The starting design is a 123-residue nanobody (VHH) modelled against the carboxypeptidase inhibitor of the tick Rhipicephalus bursa.

Target: NECVSKGFGCLPQSDCPQEARLSYGGCSTVCCDLSKLTGCKGKGGECNPLDRQCKELQAESASCGKGQKCCVWLH

Starting design: EVQLLESGGGEVQPGGSLRLSCAASGFFVSTSKMSWYRQAPGKQREWVSVIFFFGLTFYAESVKGRFTISRDNAKNTLYLQMSSLRAEDTAVYYCVRSSSLRYHEDGDDDKYWGQGTLVTVKP

Predicted structure:
Amino acid sequence: NECVSKGFGCLPQSDCPQEARLSYGGCSTVCCDLSKLTGCKGKGGECNPLDRQCKELQAESASCGKGQKCCVWLH
Amino acid sequence: EVQLLESGGGEVQPGGSLRLSCAASGFFVSTSKMSWYRQAPGKQREWVSVIFFFGLTFYAESVKGRFTISRDNAKNTLYLQMSSLRAEDTAVYYCVRSSSLRYHEDGDDDKYWGQGTLVTVKP
Repeated sequence: NECVSKGFGCLPQSDCPQEARLSYGGCSTVCCDLSKLTGCKGKGGECNPLDRQCKELQAESASCGKGQKCCVWLH
Repeated sequence: EVQLLESGGGEVQPGGSLRLSCAASGFFVSTSKMSWYRQAPGKQREWVSVIFFFGLTFYAESVKGRFTISRDNAKNTLYLQMSSLRAEDTAVYYCVRSSSLRYHEDGDDDKYWGQGTLVTVKP
């Protein structure tokens, strides 16, 4: 589709903030500029306490605030 | 309808290489959390690798340095390049799509599985 051909992605509206949304066609959802997704939640992670055993997405942990880290779930 | 069609399996000598492909339809690989799993005879399914929608990849320790997950978003296709294959890599390999961007413990039952492609590494 047009969106994917331009190097972007189709995401549910809940996963694509308004400022990342694009008008390219082909998505049943919204066309999303994935490069504008920032922070832990924007990258598909979840903020968790520092002692939680998880795979940390270290680059995004600062967006979680003090005492938390950004966890991604591998499976 | 979501469909995942694996190909590229076969027999290979130890130390050999194979590239597995997974042609996807009904959804976009570019915005999905995509994984490879494998199941050896008599064993439970084992996670092998994942690629997140933003392109970051992770691997099980048993395959790290030998396998590479990748994708071609324009072709809507997921790949697993396997090299330095060993007898213990013999398994049916499955292409798997998670229904959300996050892979969560209580979301395990929302995965979409391919039919699998058999990889046999001869002794």

All structures and binding changes here are computed, and none is measured at the bench. Numbering runs sequentially along each chain, with no antibody scheme.

In CDR1, binder F28 rests against target N1, V4 and C10, and binder T31 against target G9 and L34. In CDR2, binder F53 and F54 meet target K43, while binder F52, L56 and F58 share a patch comprising target K55, L57, V72 and L74. Binder K33 and framework W47 hydrogen-bond to the target backbone at W73 and L74, respectively. In CDR3, binder L101 meets target L11, and binder Y103 meets target W73.

Each variant is made from, and compared with, the parent sequence: the best design so far.

Q: How does H104I affect the predicted favourability of binding?

A: It probably goes down, and the parent sequence stays. Binder H104 only grazes target E46 and W73. The isoleucine variant cannot be placed reliably, so contacts do not explain the result.

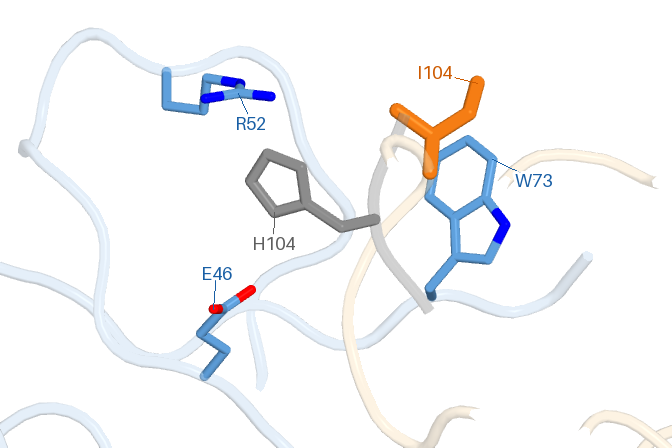
H104I is shown near target E46, R52 and W73, with the old side chain gray, the new one orange and target residues blue. These views use one predicted model apiece and draw its polar contacts as dashes; the text follows the consensus of the predictions, so the two can differ.

Q: Is Y103R predicted to disrupt association with the target?

A: No, association looks about the same, and the mutation is not kept. Arginine takes over the tyrosine's contact with target W73 but approaches the like charge of target R52. In a shifted pose, binder S100 and L101 gain hydrogen bonds to target D15, so gains and costs may cancel.

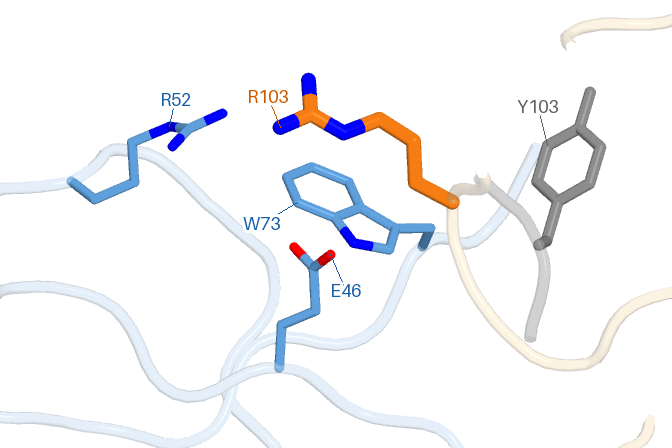
Y103R is shown near target E46, R52 and W73, with the old binder laid onto the new pose.

Q: Is F52L+F54K+R102T+E105P favourable or unfavourable for modelled binding?

A: Neither; it looks neutral, and the parent sequence stands. Binder L52 preserves contact with target V72 and, like binder T102, reaches target G44. Meanwhile, binder K54 gives up the phenylalanine's contact with target K43, possibly offsetting those additions.

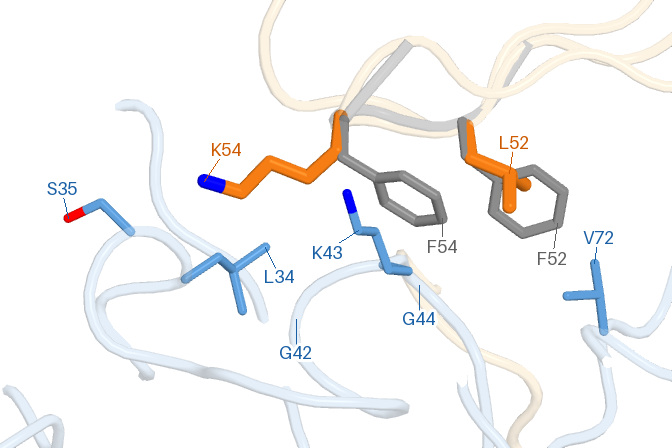
F54K and F52L are shown with target L34, S35, G42, K43, G44 and V72.

Q: Up, down or flat: where does S30N+K33R+F52L+E105S take predicted binding?

A: Down, so the variant is dropped. In the parent sequence, binder K33 bonds to the backbone of target W73, and binder F52 meets target V72. Disturbing that region could be costly, but the variant has no dependable pose, and no single mutation can be blamed.

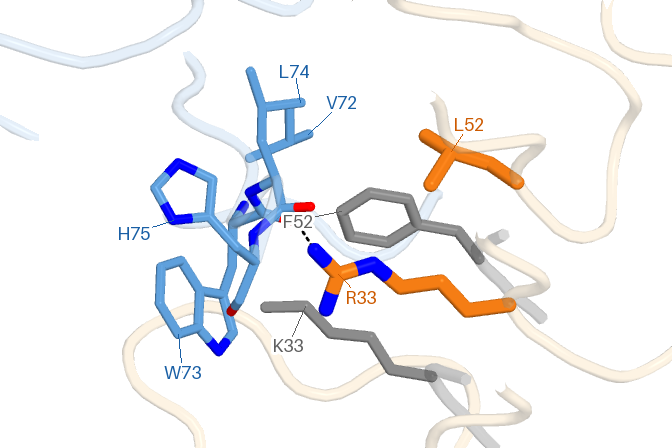
K33R and F52L appear beside target V72, W73, L74 and H75.

Q: Is T31V+F54D+R102F+Y103H expected to bind more tightly or more loosely than the parent sequence?

A: Neither; predicted affinity roughly matches, and nothing carries forward. Binder D54 forms a salt bridge with target K43, and binder F102 settles among target L11, L34, K41, G45 and E46. However, the pose moves, separating binder F28 from target V4 and binder F52 from target V72. Attractive new contacts can come at the expense of existing ones.

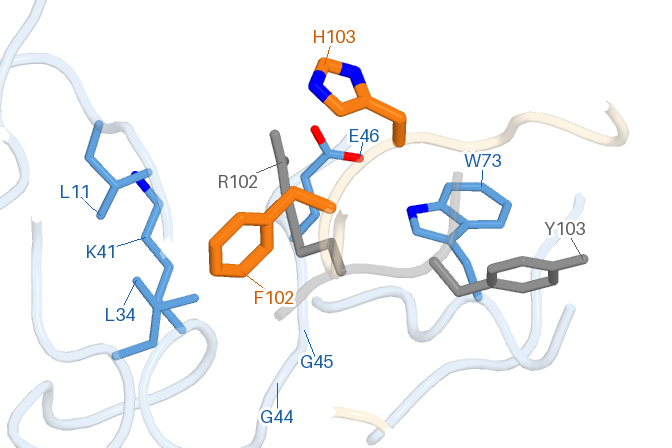
R102F and Y103H are shown with target L11, L34, K41, E46 and W73.

Q: Does K33R+Y103F+H104G+K111Y rate as positive, negative or null for computed affinity?

A: Null, most likely, leaving the parent sequence in place. Binder K33 and Y103 both engage target W73 before mutation. Where their replacements sit is uncertain, so no structural explanation follows.

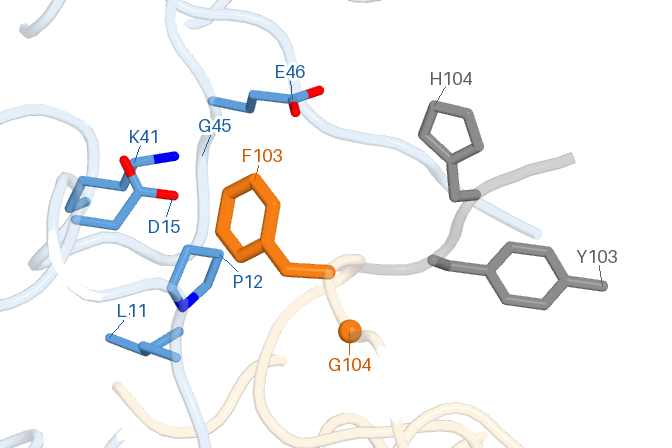
Y103F and H104G appear with target L11, P12, D15, K41, G45 and E46.

Q: What does F28L+R102T+Y103K+E105S do to the predicted favourability of binding?

A: It is essentially unaffected, and the variant is set aside. In a shifted pose, binder T102 hydrogen-bonds to target D15. Binder K103 trades the tyrosine's contact with target W73 for a salt bridge to target E46, but also lies near positively charged target K41, which may blunt the benefit.

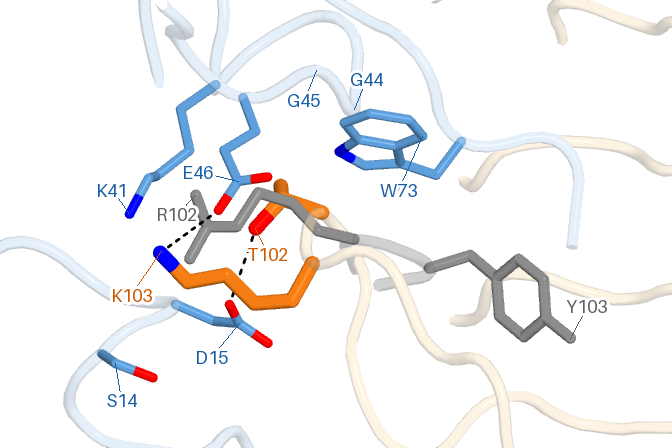
Y103K and R102T are shown with target D15, K41, G44, G45, E46 and W73.

Q: Does F53R disrupt the modelled association?

A: No, it is little changed, and the parent sequence stays. Binder F53 lies against target L34 and K43. As the pose shifts, arginine instead meets target L11 and bonds to the backbone of target K41, apparently an even exchange.

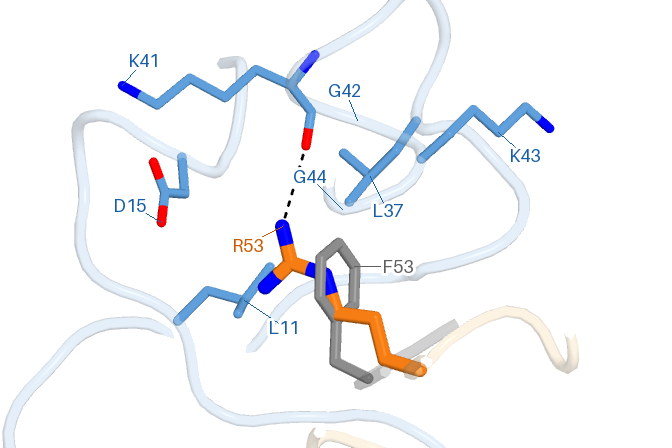
F53R appears among target L11, D15, L37 and K41 through G44.

Q: Is F28L+S99K+S100G+R102T predicted to be favourable or unfavourable for binding?

A: Favourable, and this variant becomes the parent sequence. The pose shifts, with binder L28 retaining target V4 and exchanging target N1 and C10 for G7. Binder T102 reaches target G44, whereas the arginine has no stable partner, and the backbone of binder L101 bonds to target D15. Binder K99 and G100 only skim the surface. Glycine's flexibility may help the loop settle, but no mutation's contribution is isolated.

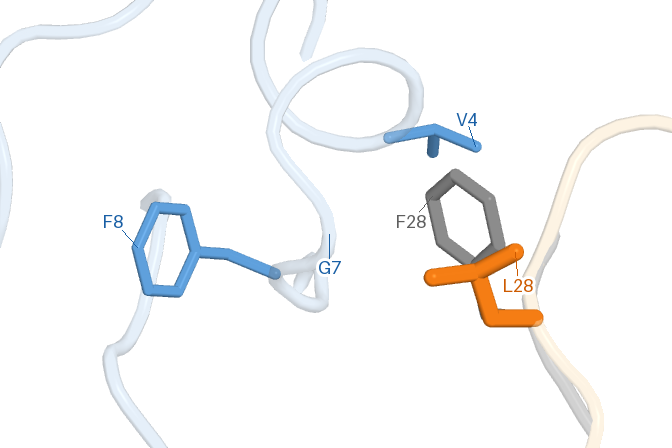
F28L is shown beside target V4, G7 and F8.

Q: Up, down or flat: how does computed binding respond to F54K+Y103R+H104R+D109E?

A: Up, and all four mutations carry forward. Binder position 103 leaves target W73 and H75 for target P12, while the previously unengaged binder position 104 takes up target W73. Arginine's flat, charged tip suits an aromatic ring, which may outweigh its proximity to target R52. Binder K54 loses the phenylalanine's contacts with target K43 and L57, and binder E109 has no lasting partner. Credit belongs to the combination.

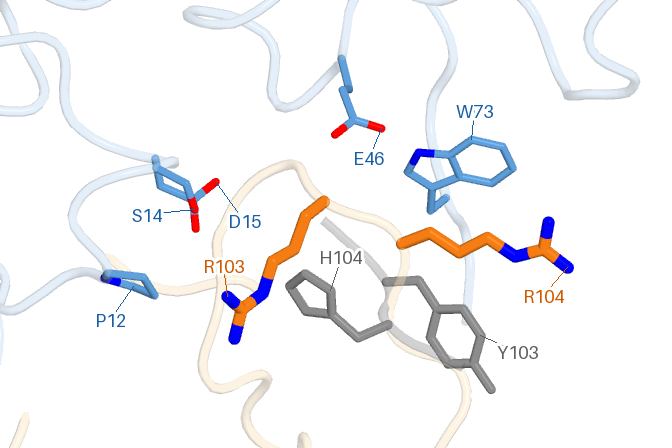
Y103R and H104R appear with target P12, S14, D15, E46 and W73.

Q: Relative to the parent sequence, is L101F+T102G+R103T+K111Y modelled as a tighter or a looser binder?

A: Far looser, and it is discarded. Binder L101 and T102 both hydrogen-bond to target D15 in the parent sequence, and neither replacement does. Binder F101 also leaves the hydrophobic target L11 and L34 for K41 and G44, while the altered pose pulls binder L28 off target V4 and G7. Losing the CDR3 fit plausibly unsettles CDR1 too.

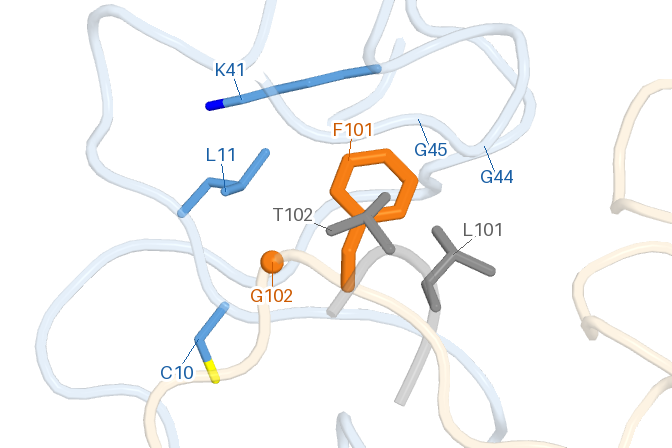
T102G and L101F are shown with target C10, L11, K41, G44 and G45.

Q: Is K111Y alone positive, negative or null for predicted affinity?

A: Null, most likely, and it is not retained. Lysine and tyrosine both merely brush target H75. This suggests that the preceding loss stems mainly from the mutations at binder positions 101 to 103.

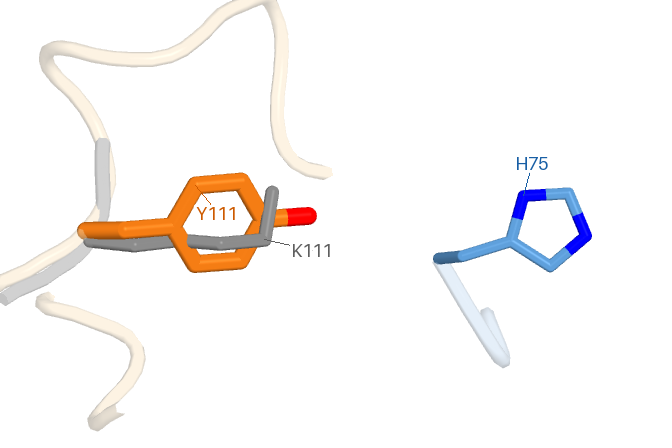
K111Y is shown beside target H75.

Q: How is the computed favourability of binding affected by F52L?

A: It goes up, and F52L joins the parent sequence. Leucine touches target G44 and V72 just as phenylalanine does, while neighbouring binder F53 exchanges target L37 for G44. A smaller hydrophobic side chain may let CDR2 seat more comfortably. Earlier combinations containing F52L show no gain, so its benefit may depend on the surrounding sequence.

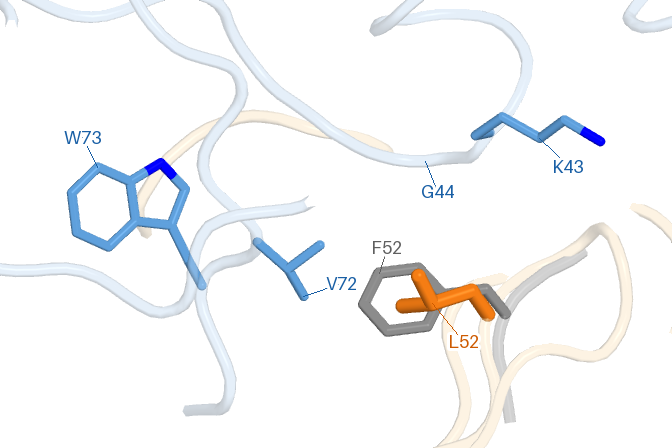
F52L appears with target K43, G44, V72 and W73.

Q: Is L52H expected to disrupt association with the target?

A: Yes, predicted association weakens, so leucine stays. Histidine retains target V72 and adds a hydrogen bond to the backbone of target W73, but loses target G44. Binder T102 also loses its hydrogen bonding to target D15. A polar ring seems to fit here less well than leucine, despite the new bond.

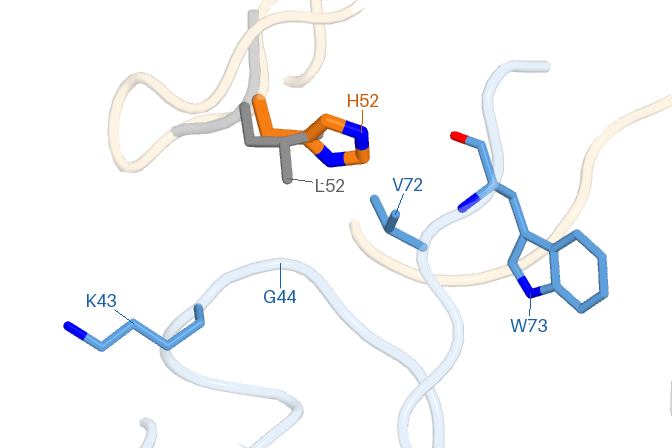
L52H is shown with target K43, G44, V72 and W73.

Q: Is V50L+F53Y+L101V+T102Y favourable or unfavourable for predicted binding?

A: Unfavourable, and the parent sequence stands. Binder L50 closes on target L74, and binder Y53 bonds to the target backbone at K41 and G44. However, the shorter binder V101 no longer presses against target D15, though its backbone bond survives. Binder Y102 bonds to the backbone of target D15 but lacks threonine's bond to target K41. The CDR3 losses may outweigh the CDR2 gains.

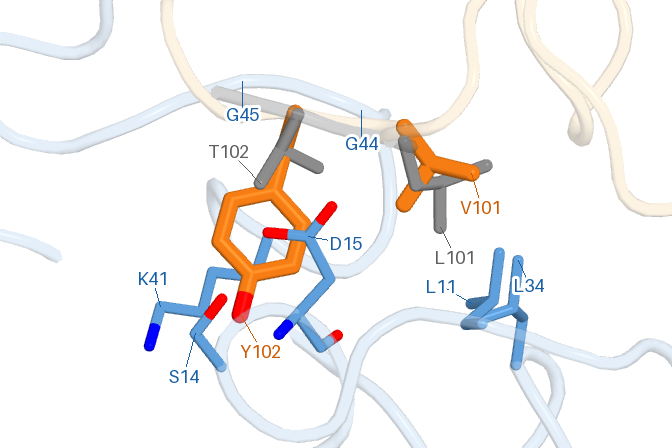
T102Y and L101V appear among target L11, D15, L34, K41, G44 and G45.

Q: Up, down or flat: what does T31M+F58P+G100F+T102Y do to modelled binding?

A: Sharply down, and none of it is kept. Binder P58 retains target L74 but loses the aromatic ring's reach to target K55 and V72. Binder Y102 no longer hydrogen-bonds to target D15. New contacts from binder M31 to target F8 and G9, and from binder F100 to target P12, apparently cannot compensate. Proline may also distort CDR2, though its effect is not isolated.

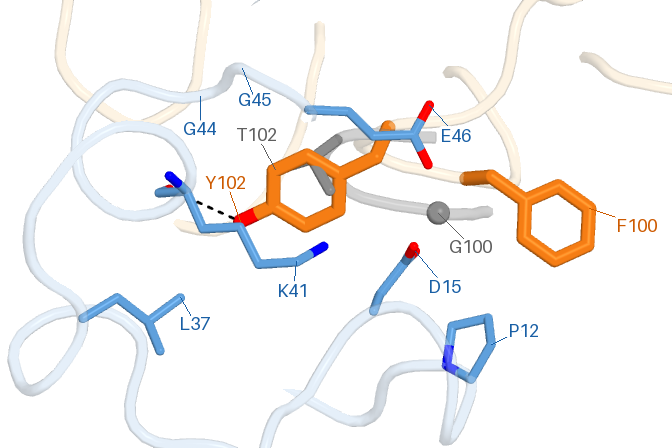
T102Y and G100F are shown with target P12, D15, K41, G44, G45 and E46.

Q: Is T31S+L101K+R104W+E105T predicted to be a tighter or a looser binder than the parent sequence?

A: Much looser, so it is dropped. Binder L101 normally nestles against target L11 and L34, where a charged lysine would plausibly be unwelcome. That remains a guess, since four residues change and the variant's placement is unresolved.

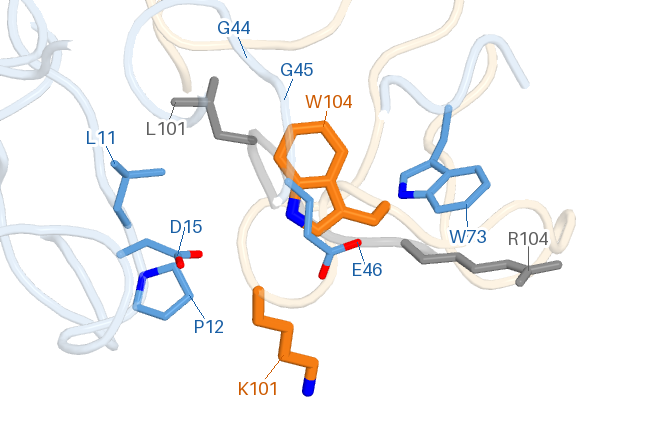
R104W and L101K appear with target L11, P12, D15, E46 and W73.

Q: Does L52F+G100S+R103G+R104P rate as positive, negative or null for modelled affinity?

A: Strongly negative, and the parent sequence is retained. Binder F52 reverses an earlier gain and here loses target V72. Binder G103 gives up target P12, although binder P104 still meets target W73. The backbone bond from binder L101 to target D15 disappears, as does contact between binder L28 and target V4 and G7. Moving a glycine and adding a proline may reshape CDR3.

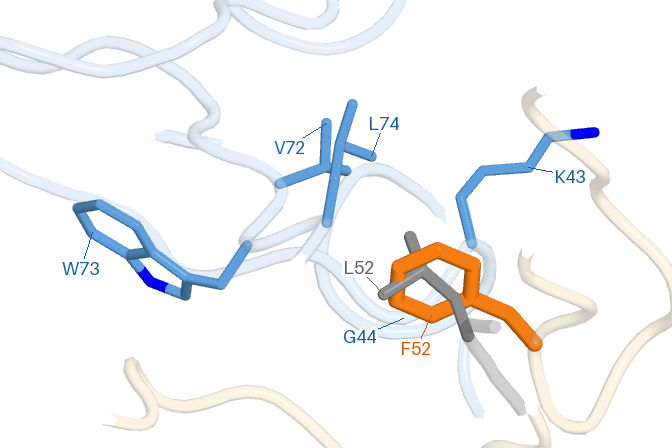
L52F is shown with target K43, G44, V72, W73 and L74.

The best design overall carries F28L+F52L+F54K+S99K+S100G+R102T+Y103R+H104R+D109E. It is predicted to bind far better than the starting design, with moderate confidence in its modelled interface.

Final design: EVQLLESGGGEVQPGGSLRLSCAASGFLVSTSKMSWYRQAPGKQREWVSVILFKGLTFYAESVKGRFTISRDNAKNTLYLQMSSLRAEDTAVYYCVRSKGLTRREDGDEDKYWGQGTLVTVKP

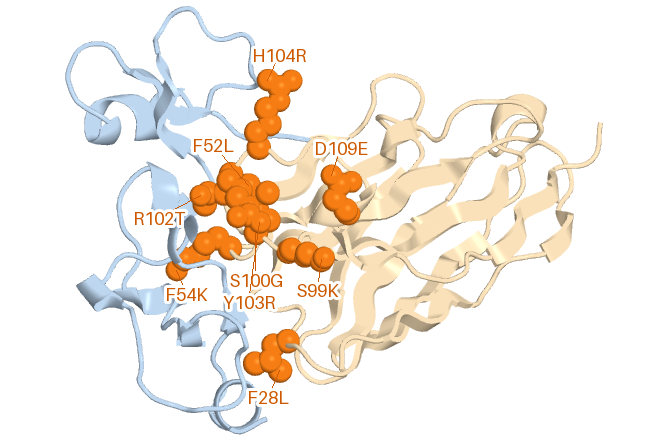
The whole final complex shows the target in pale blue and the binder in pale orange, with side chains that differ from the start as orange spheres.

Against this target, the predictions favour a binder that combines hydrophobic packing near the target's C-terminus with hydrogen bonding around target D15. Binder K33 and W47 supply donors to the backbone of target W73 and L74, while aromatic binder F58 spans target K55, V72 and L74. At binder position 52, single mutations support leucine over phenylalanine or histidine. Binder L28, F53 and L56 extend the nonpolar contact to target V4, L34 and L57, respectively.

In CDR3, where the gains come from combinations, the favoured arrangement has flexible binder G100, hydrophobic binder L101 against target L11 and L34, and small, polar binder T102 bonding to target D15 and K41. The long side chains of binder R103 and R104 reach target P12 and W73. The predictions caution against combinations that replace binder L101 or T102, or put proline at binder position 58 or 104. Extra contacts seem to offer little when they displace these existing ones.